Q: The target is a winged helix-turn-helix domain-containing protein from Enterobacterales.

Target sequence: MNLDKRIKIRNLDVLTPAGEKFRLRWKEYQILSLLVARSPELVTRTEIIENIWKGTYCSDSTINQTIKSIRQKISDGEHTLIRTIPRLGYKVENQAVFHFIWLC

Starting binder: SDEEEELIEKIAKIIVDELLKLGEDKARTFILLLATSVEEKDYEIYEKVMKKVSKLYKEKKKELENQ

The predicted pose of the binder on its target:
Amino acid sequence: MNLDKRIKIRNLDVLTPAGEKFRLRWKEYQILSLLVARSPELVTRTEIIENIWKGTYCSDSTINQTIKSIRQKISDGEHTLIRTIPRLGYKVENQAVFHFIWLC
Amino acid sequence: SDEEEELIEKIAKIIVDELLKLGEDKARTFILLLATSVEEKDYEIYEKVMKKVSKLYKEKKKELENQ
Repeated sequence: MNLDKRIKIRNLDVLTPAGEKFRLRWKEYQILSLLVARSPELVTRTEIIENIWKGTYCSDSTINQTIKSIRQKISDGEHTLIRTIPRLGYKVENQAVFHFIWLC
Repeated sequence: SDEEEELIEKIAKIIVDELLKLGEDKARTFILLLATSVEEKDYEIYEKVMKKVSKLYKEKKKELENQ
């Protein structure tokens, strides 16, 4: 993959291939990290709640808005980087599009 | 405080030692999953620890390459 086409993540700061800069909220970073760590496997809505909200109640609306916010910040308007699996959850099929800089 | 900085350094060294045992792919996965266990109120400490981890990990990797 061309390095100019990767989404770069340093801490909470995101740099898109188009040069846009965004800052993730902590829960947004945690969800993205979980999806990438589990890639290419499905992560269910229940798993997201248990890992990120630690089993406390989280409405479907909250998860949907959080995923929407992440998609905006990584320029995933077509929903191809984070895929929705209807009624089940989400997955990142190709983790290589994300470049987490802390260990590189 | 000096006590906080000493603890941060100690924790960072422990993490780096474990990351070196895992290899790069597993180390990346471990770091991604570690974030999911850190509550928002602890973010500032997490960030300080991870800055030390990043620096120490790179230094240790370079030392091993020179041996």

A: The structures and outcomes here are all model predictions, with no experimental test behind them.

Q: The first round is V38L. The binder's Val38, in a loop, rests on target Trp26 and makes backbone hydrogen bonds to Trp26 and Gln30. Should I expect better or worse binding?

A: Much worse, by prediction. Leucine still meets Trp26, but its hydrogen bond to that residue goes, and binder Tyr43 leaves target Leu12. The longer side chain may shift a closely fitted loop.

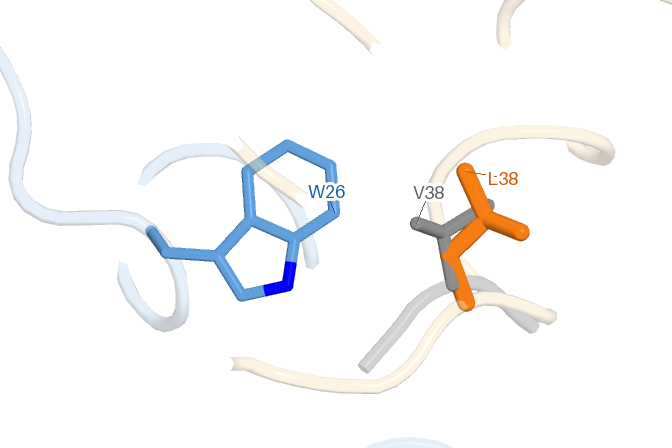
V38L beside target Trp26, with the old side chain gray, the new one orange and the target blue. Dashes in these pictures mark polar contacts in a single prediction; the discussion ignores those that don't recur across predictions.

Q: Evaluate I31V, E40K and Y57K together. The binder's Ile31 in helix 2 and Tyr57 in helix 3 lie against target Leu103, and its loop residue Glu40 against Trp26.

A: A far weaker binder in the model. Val31 touches target Trp102 and Leu103, Lys40 stays on Trp26, and Lys57 hydrogen-bonds to the Leu103 backbone. Binder Ser54 loses its bond to Trp102. Thinner hydrophobic cover on Leu103 could contribute, but the substitutions can't be separated.

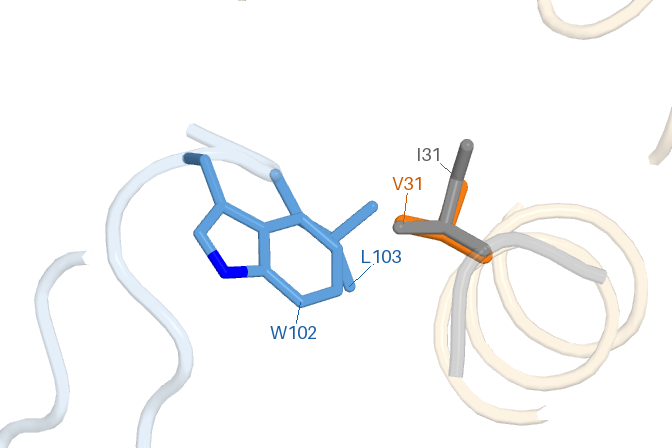
I31V with target Trp102 and Leu103.

Q: Is a version with L32T, S37N and E39Y a better binder? The binder's Leu32 nestles among target Ser33, Val36, Ala37 and Phe100, while Ser37 only grazes Lys54, and Glu39 grazes Trp26.

A: No, it is predicted to be far poorer, with no reliable placement on the target. I suspect the small, polar threonine suits that mostly nonpolar patch badly, though either other change could be responsible.

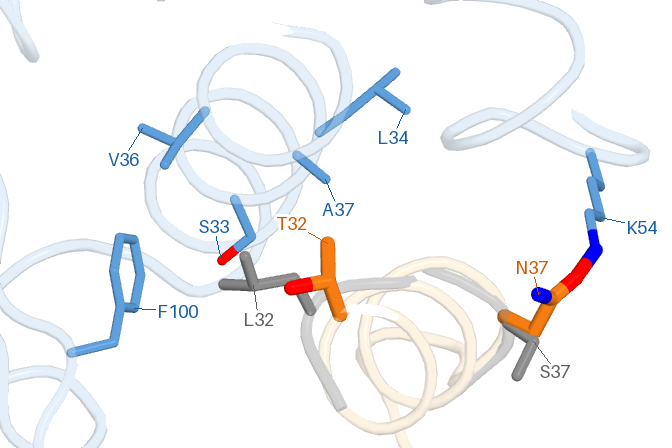
L32T and S37N near target Ser33, Val36, Ala37, Lys54 and Phe100.

Q: Are R28Y, E39N and K51E an upgrade? Binder Arg28, in helix 2, hydrogen-bonds to target Gln95 and the Phe98 backbone. Glu39 skims Trp26, and Lys51 has no lasting contact.

A: No, a predicted sideways move. Tyr28 lies against target Phe100 and Trp102 and bonds to the Phe100 backbone, perhaps replacing what arginine supplied. The other two residues remain marginal.

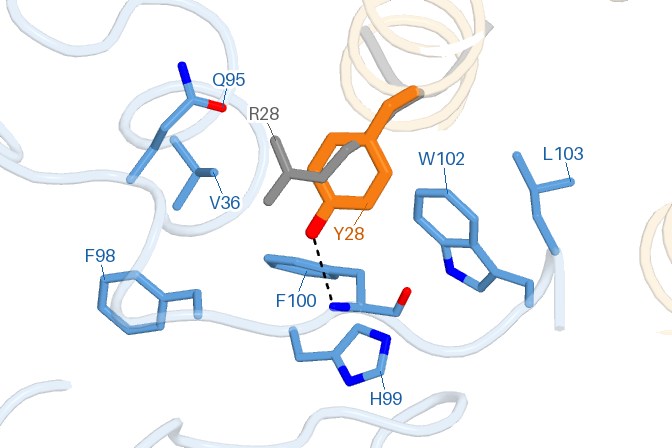
R28Y among target Gln95, Phe98, Phe100 and Trp102.

Q: Would E40R, E47Q and M50R bind better or worse? Binder Glu40 rests on target Trp26. In helix 3, Glu47 brushes Asn11 and Met50 makes no consistent contact.

A: Worse; predicted binding drops. Arg40 stays on Trp26, Gln47 and Arg50 hydrogen-bond to target Asn11, and Arg50 also bonds to the Trp102 backbone. However, binder Arg28 loses its bonds and Tyr57 leaves Leu103. New polar contacts may not repay the cost of shedding water and disturbing existing ones.

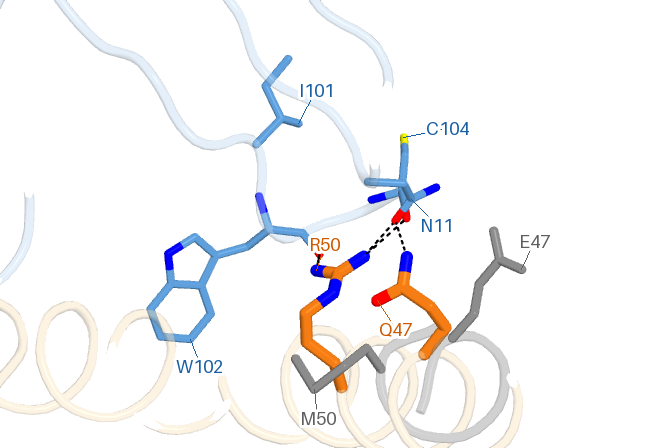
M50R and E47Q near target Asn11 and Trp102.

Q: Evaluate L32A, E40G and K58Y. Binder Leu32 fills the target patch around Val36 and Phe100, Glu40 meets Trp26, and Lys58 in helix 3 touches Cys104.

A: A much worse binder by prediction, again without a dependable bound structure. Both rounds that shrink Leu32 end this way, suggesting its bulk matters. Neither isolates it, and glycine could also loosen the loop.

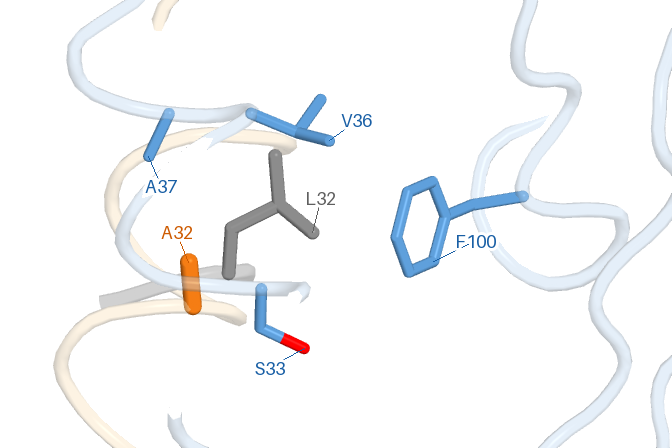
L32A facing target Ser33, Val36, Ala37 and Phe100.

Q: Does T29R alone make a better binder? Binder Thr29, in helix 2, hardly reaches target Ala37.

A: No, the two are modelled as on par. Arginine is just as marginal there, so this position probably has room to spare. The starting sequence remains the best design so far.

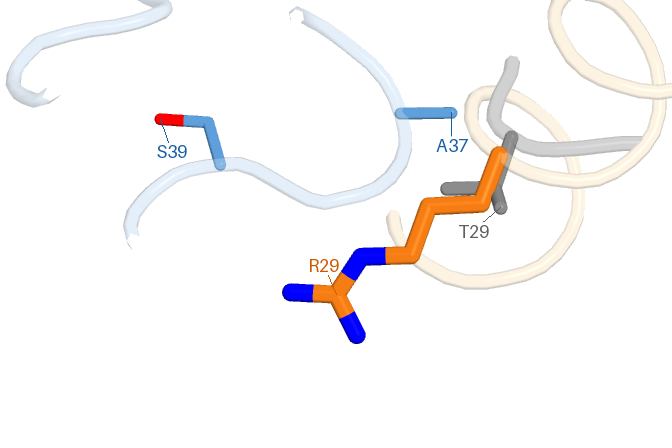
T29R near target Ala37 and Ser39.

Q: Is E40M an upgrade? It replaces the binder's loop glutamate lying against target Trp26.

A: No, a predicted downgrade. Methionine also lies against Trp26, so extra hydrophobicity brings no new partner. Binder Ala35 loses touch with Trp26, but that also happens with the neutral T29R, so the contacts don't explain the drop.

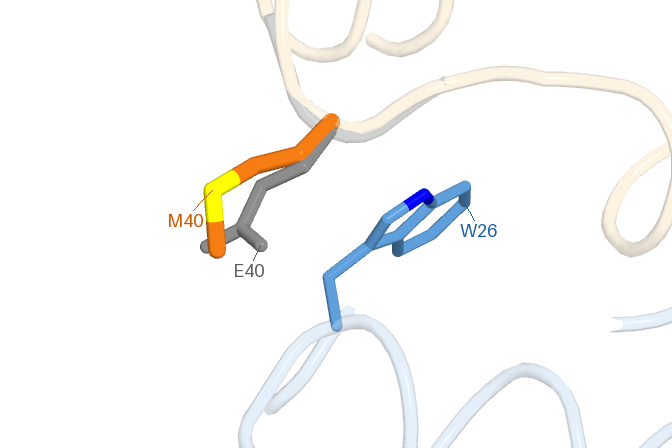
E40M beside target Trp26.

Q: I'm considering E47F, at the binder's helix 3 glutamate that only brushes target Asn11. Better or worse?

A: Better; predicted binding improves. Phe47 settles against target Asn11, Leu12, Trp26 and Tyr29. Its ring likely covers a largely hydrophobic surface that a charged glutamate leaves unused, outweighing lost contacts from binder Thr36 to Leu34 and Tyr57 to Leu103. This becomes the best design so far, and the next round builds on it.

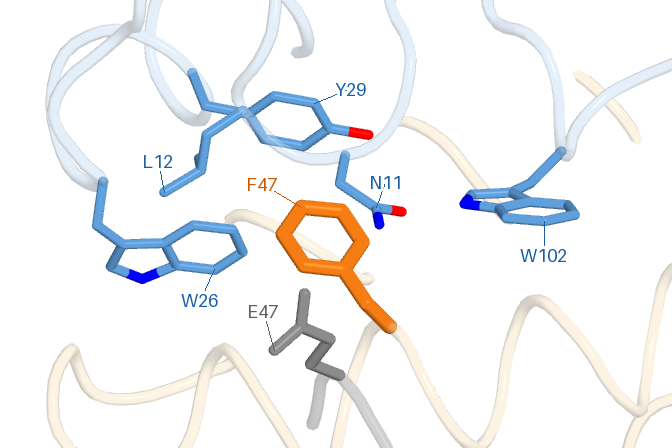
E47F among target Asn11, Leu12, Trp26 and Tyr29.

Q: Evaluate R28K, at the binder arginine that bonds to target Gln95 and the Phe98 backbone.

A: Equivalent, in the model. Lysine gives up those bonds and only grazes target Leu103. Together with the earlier tyrosine variant, this suggests they contribute little, perhaps because water competes for them.

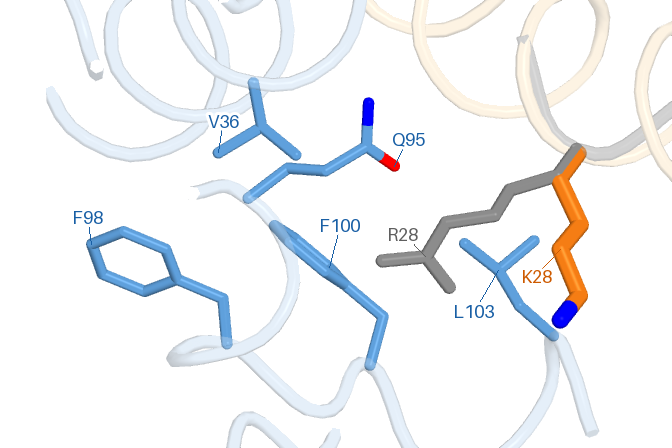
R28K near target Gln95, Phe98 and Leu103.

Q: Is the A35L version better? Binder Ala35, in helix 2, sits against target Trp26 and Tyr29, with a backbone hydrogen bond to Gln30.

A: No, it is a poorer binder by prediction. Leucine keeps those contacts and presses on Gln30 too, but binder Leu32 slips from target Ser33 and Val36 toward Leu34. The added bulk probably nudges the helix out of its seat.

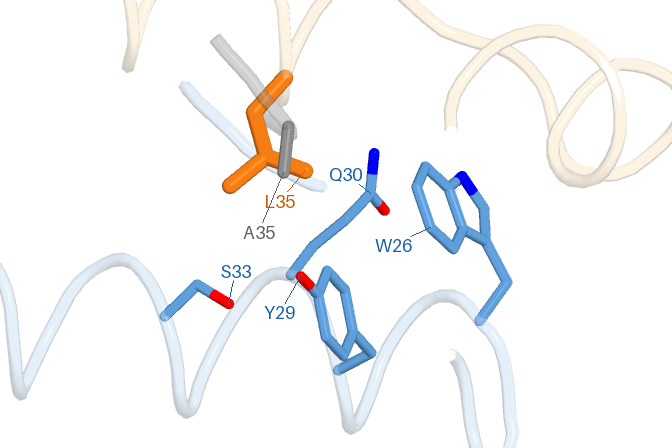
A35L with target Trp26, Tyr29, Gln30 and Ser33.

Q: Is F47G an upgrade on the best design so far? Binder Phe47 covers target Asn11, Leu12, Trp26 and Tyr29.

A: No, a downgrade in predicted binding. Glycine holds none of those contacts, supporting the idea that the ring supplies the earlier gain. It may also destabilize the helix. Phe47 stays.

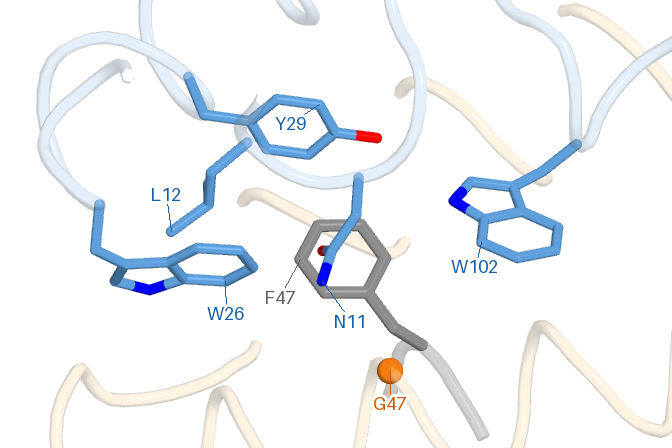
F47G near target Asn11, Leu12, Trp26 and Tyr29.

Q: What about L33M, Y43W and K58Q, better or worse? Binder Leu33 touches target Ala37, Tyr43 in helix 3 lies on Leu12 and Trp26, and Lys58 meets Cys104.

A: Neither; predicted binding is about the same. Met33 adds target Leu34, Trp43 keeps the tyrosine's partners, and Gln58 scarcely reaches Cys104. Similar side chains seem tolerated at 33 and 43, although gains and losses could be cancelling.

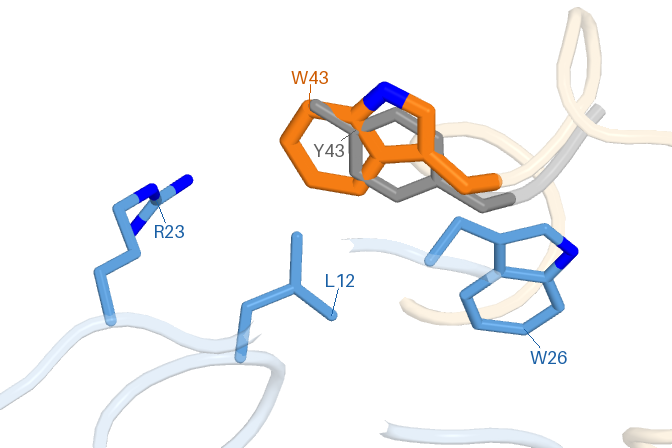
Y43W with target Leu12, Arg23 and Trp26.

Q: Evaluate T29R, A35P and T36L, all in helix 2. Binder Thr29 skims target Ala37, Ala35 meets Trp26, Tyr29 and Gln30, and Thr36 touches Ile52 while its backbone bonds to Lys54.

A: A better binder, by prediction. Arg29 remains peripheral and Pro35 keeps the alanine's contacts. Leu36 trades target Ile52 for Leu34 and Asn51, retaining the Lys54 bond, and binder Leu32 gains a backbone bond to Ser33.

Compact proline may stiffen the helix end, and leucine may cover Leu34 more effectively. T29R alone was neutral earlier, which points toward these two without separating them. All three join Phe47 in the best design so far.

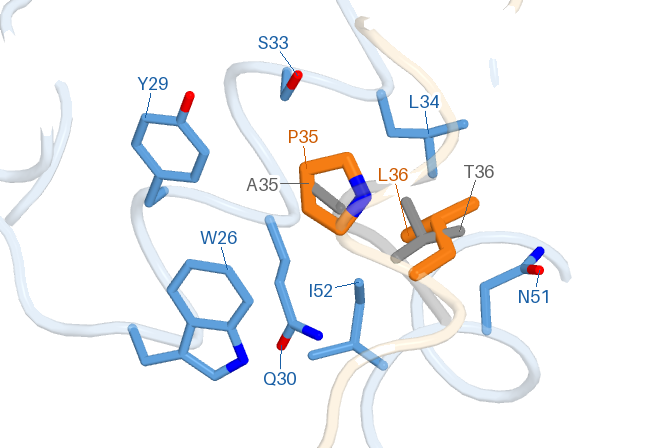
T36L and A35P near target Trp26, Tyr29, Gln30, Leu34, Asn51 and Ile52.

Q: Does E40K improve on that? Binder Glu40 now forms a salt bridge with target Lys27 as well as resting on Trp26.

A: No, they are predicted to be on par. Lysine keeps the Trp26 contact and loses the salt bridge, which therefore seems to add little. Since methionine fared worse in an earlier design, this spot may prefer a charged tip of either sign, though the backgrounds differ.

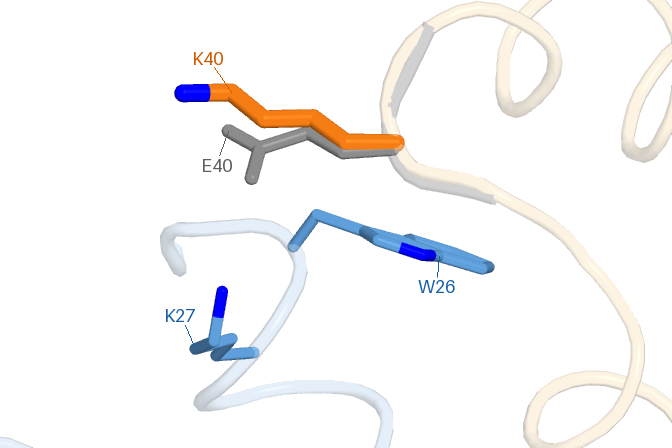
E40K beside target Trp26 and Lys27.

Q: Are R29Q, L36V and K58R an upgrade? Binder Arg29 grazes target Ala37, Leu36 touches Leu34 and Asn51 and bonds to Lys54, and Lys58 lies against Cys104, bonding to its backbone.

A: No, a sideways move in the model. Gln29 bonds to the Ala37 backbone, Val36 keeps the leucine's contacts and adds target Ile52, and Arg58 hardly meets Cys104. Either aliphatic residue appears workable at 36. These substitutions are not kept.

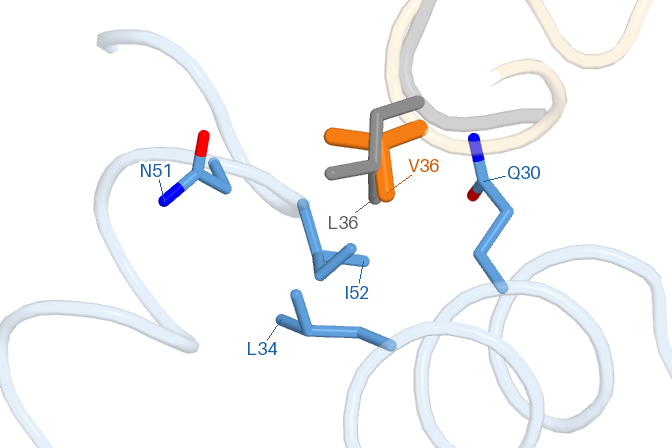
L36V with target Gln30, Leu34, Asn51 and Ile52.

Q: Which design comes out best overall?

A: The one carrying T29R, A35P, T36L and E47F. It is predicted to bind better than the start, and its modelled interface is confident.

Final binder: SDEEEELIEKIAKIIVDELLKLGEDKARRFILLLPLSVEEKDYEIYFKVMKKVSKLYKEKKKELENQ

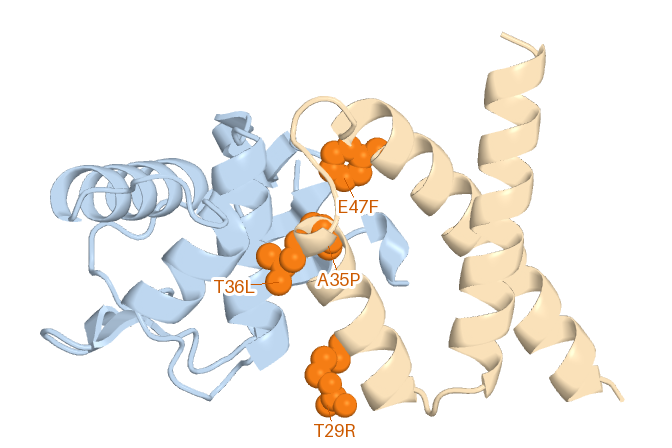
The whole final complex, with the target pale blue, the binder pale orange and the side chains that differ from the start as orange spheres.

Q: What does this target want from a binder?

A: The predictions favor close hydrophobic coverage around target Trp26. An aromatic ring at binder position 47, reaching Leu12, Trp26 and Tyr29, has the clearest support. Beside it, the better designs keep an aromatic at 43, Tyr46, and valine at 38, whose backbone bonds to target Trp26 and Gln30.

Along binder helix 2, they favor leucine at 32 against target Val36, Ala37 and Phe100, compact alanine or proline at 35, and leucine or valine at 36 against Leu34. Binder Ile31 and Ser54 hold the target's Trp102 region, though neither is varied alone. Binder positions 28, 29 and 58 look tolerant, and 40 accepts glutamate or lysine.

The predictions argue against leucine at 35 or 38, methionine at 40, glycine at 47 and, less conclusively, a smaller residue at 32. Extra hydrogen bonds or a salt bridge do not reliably improve modelled binding, whereas filling unused nonpolar surface without crowding the neighbors does.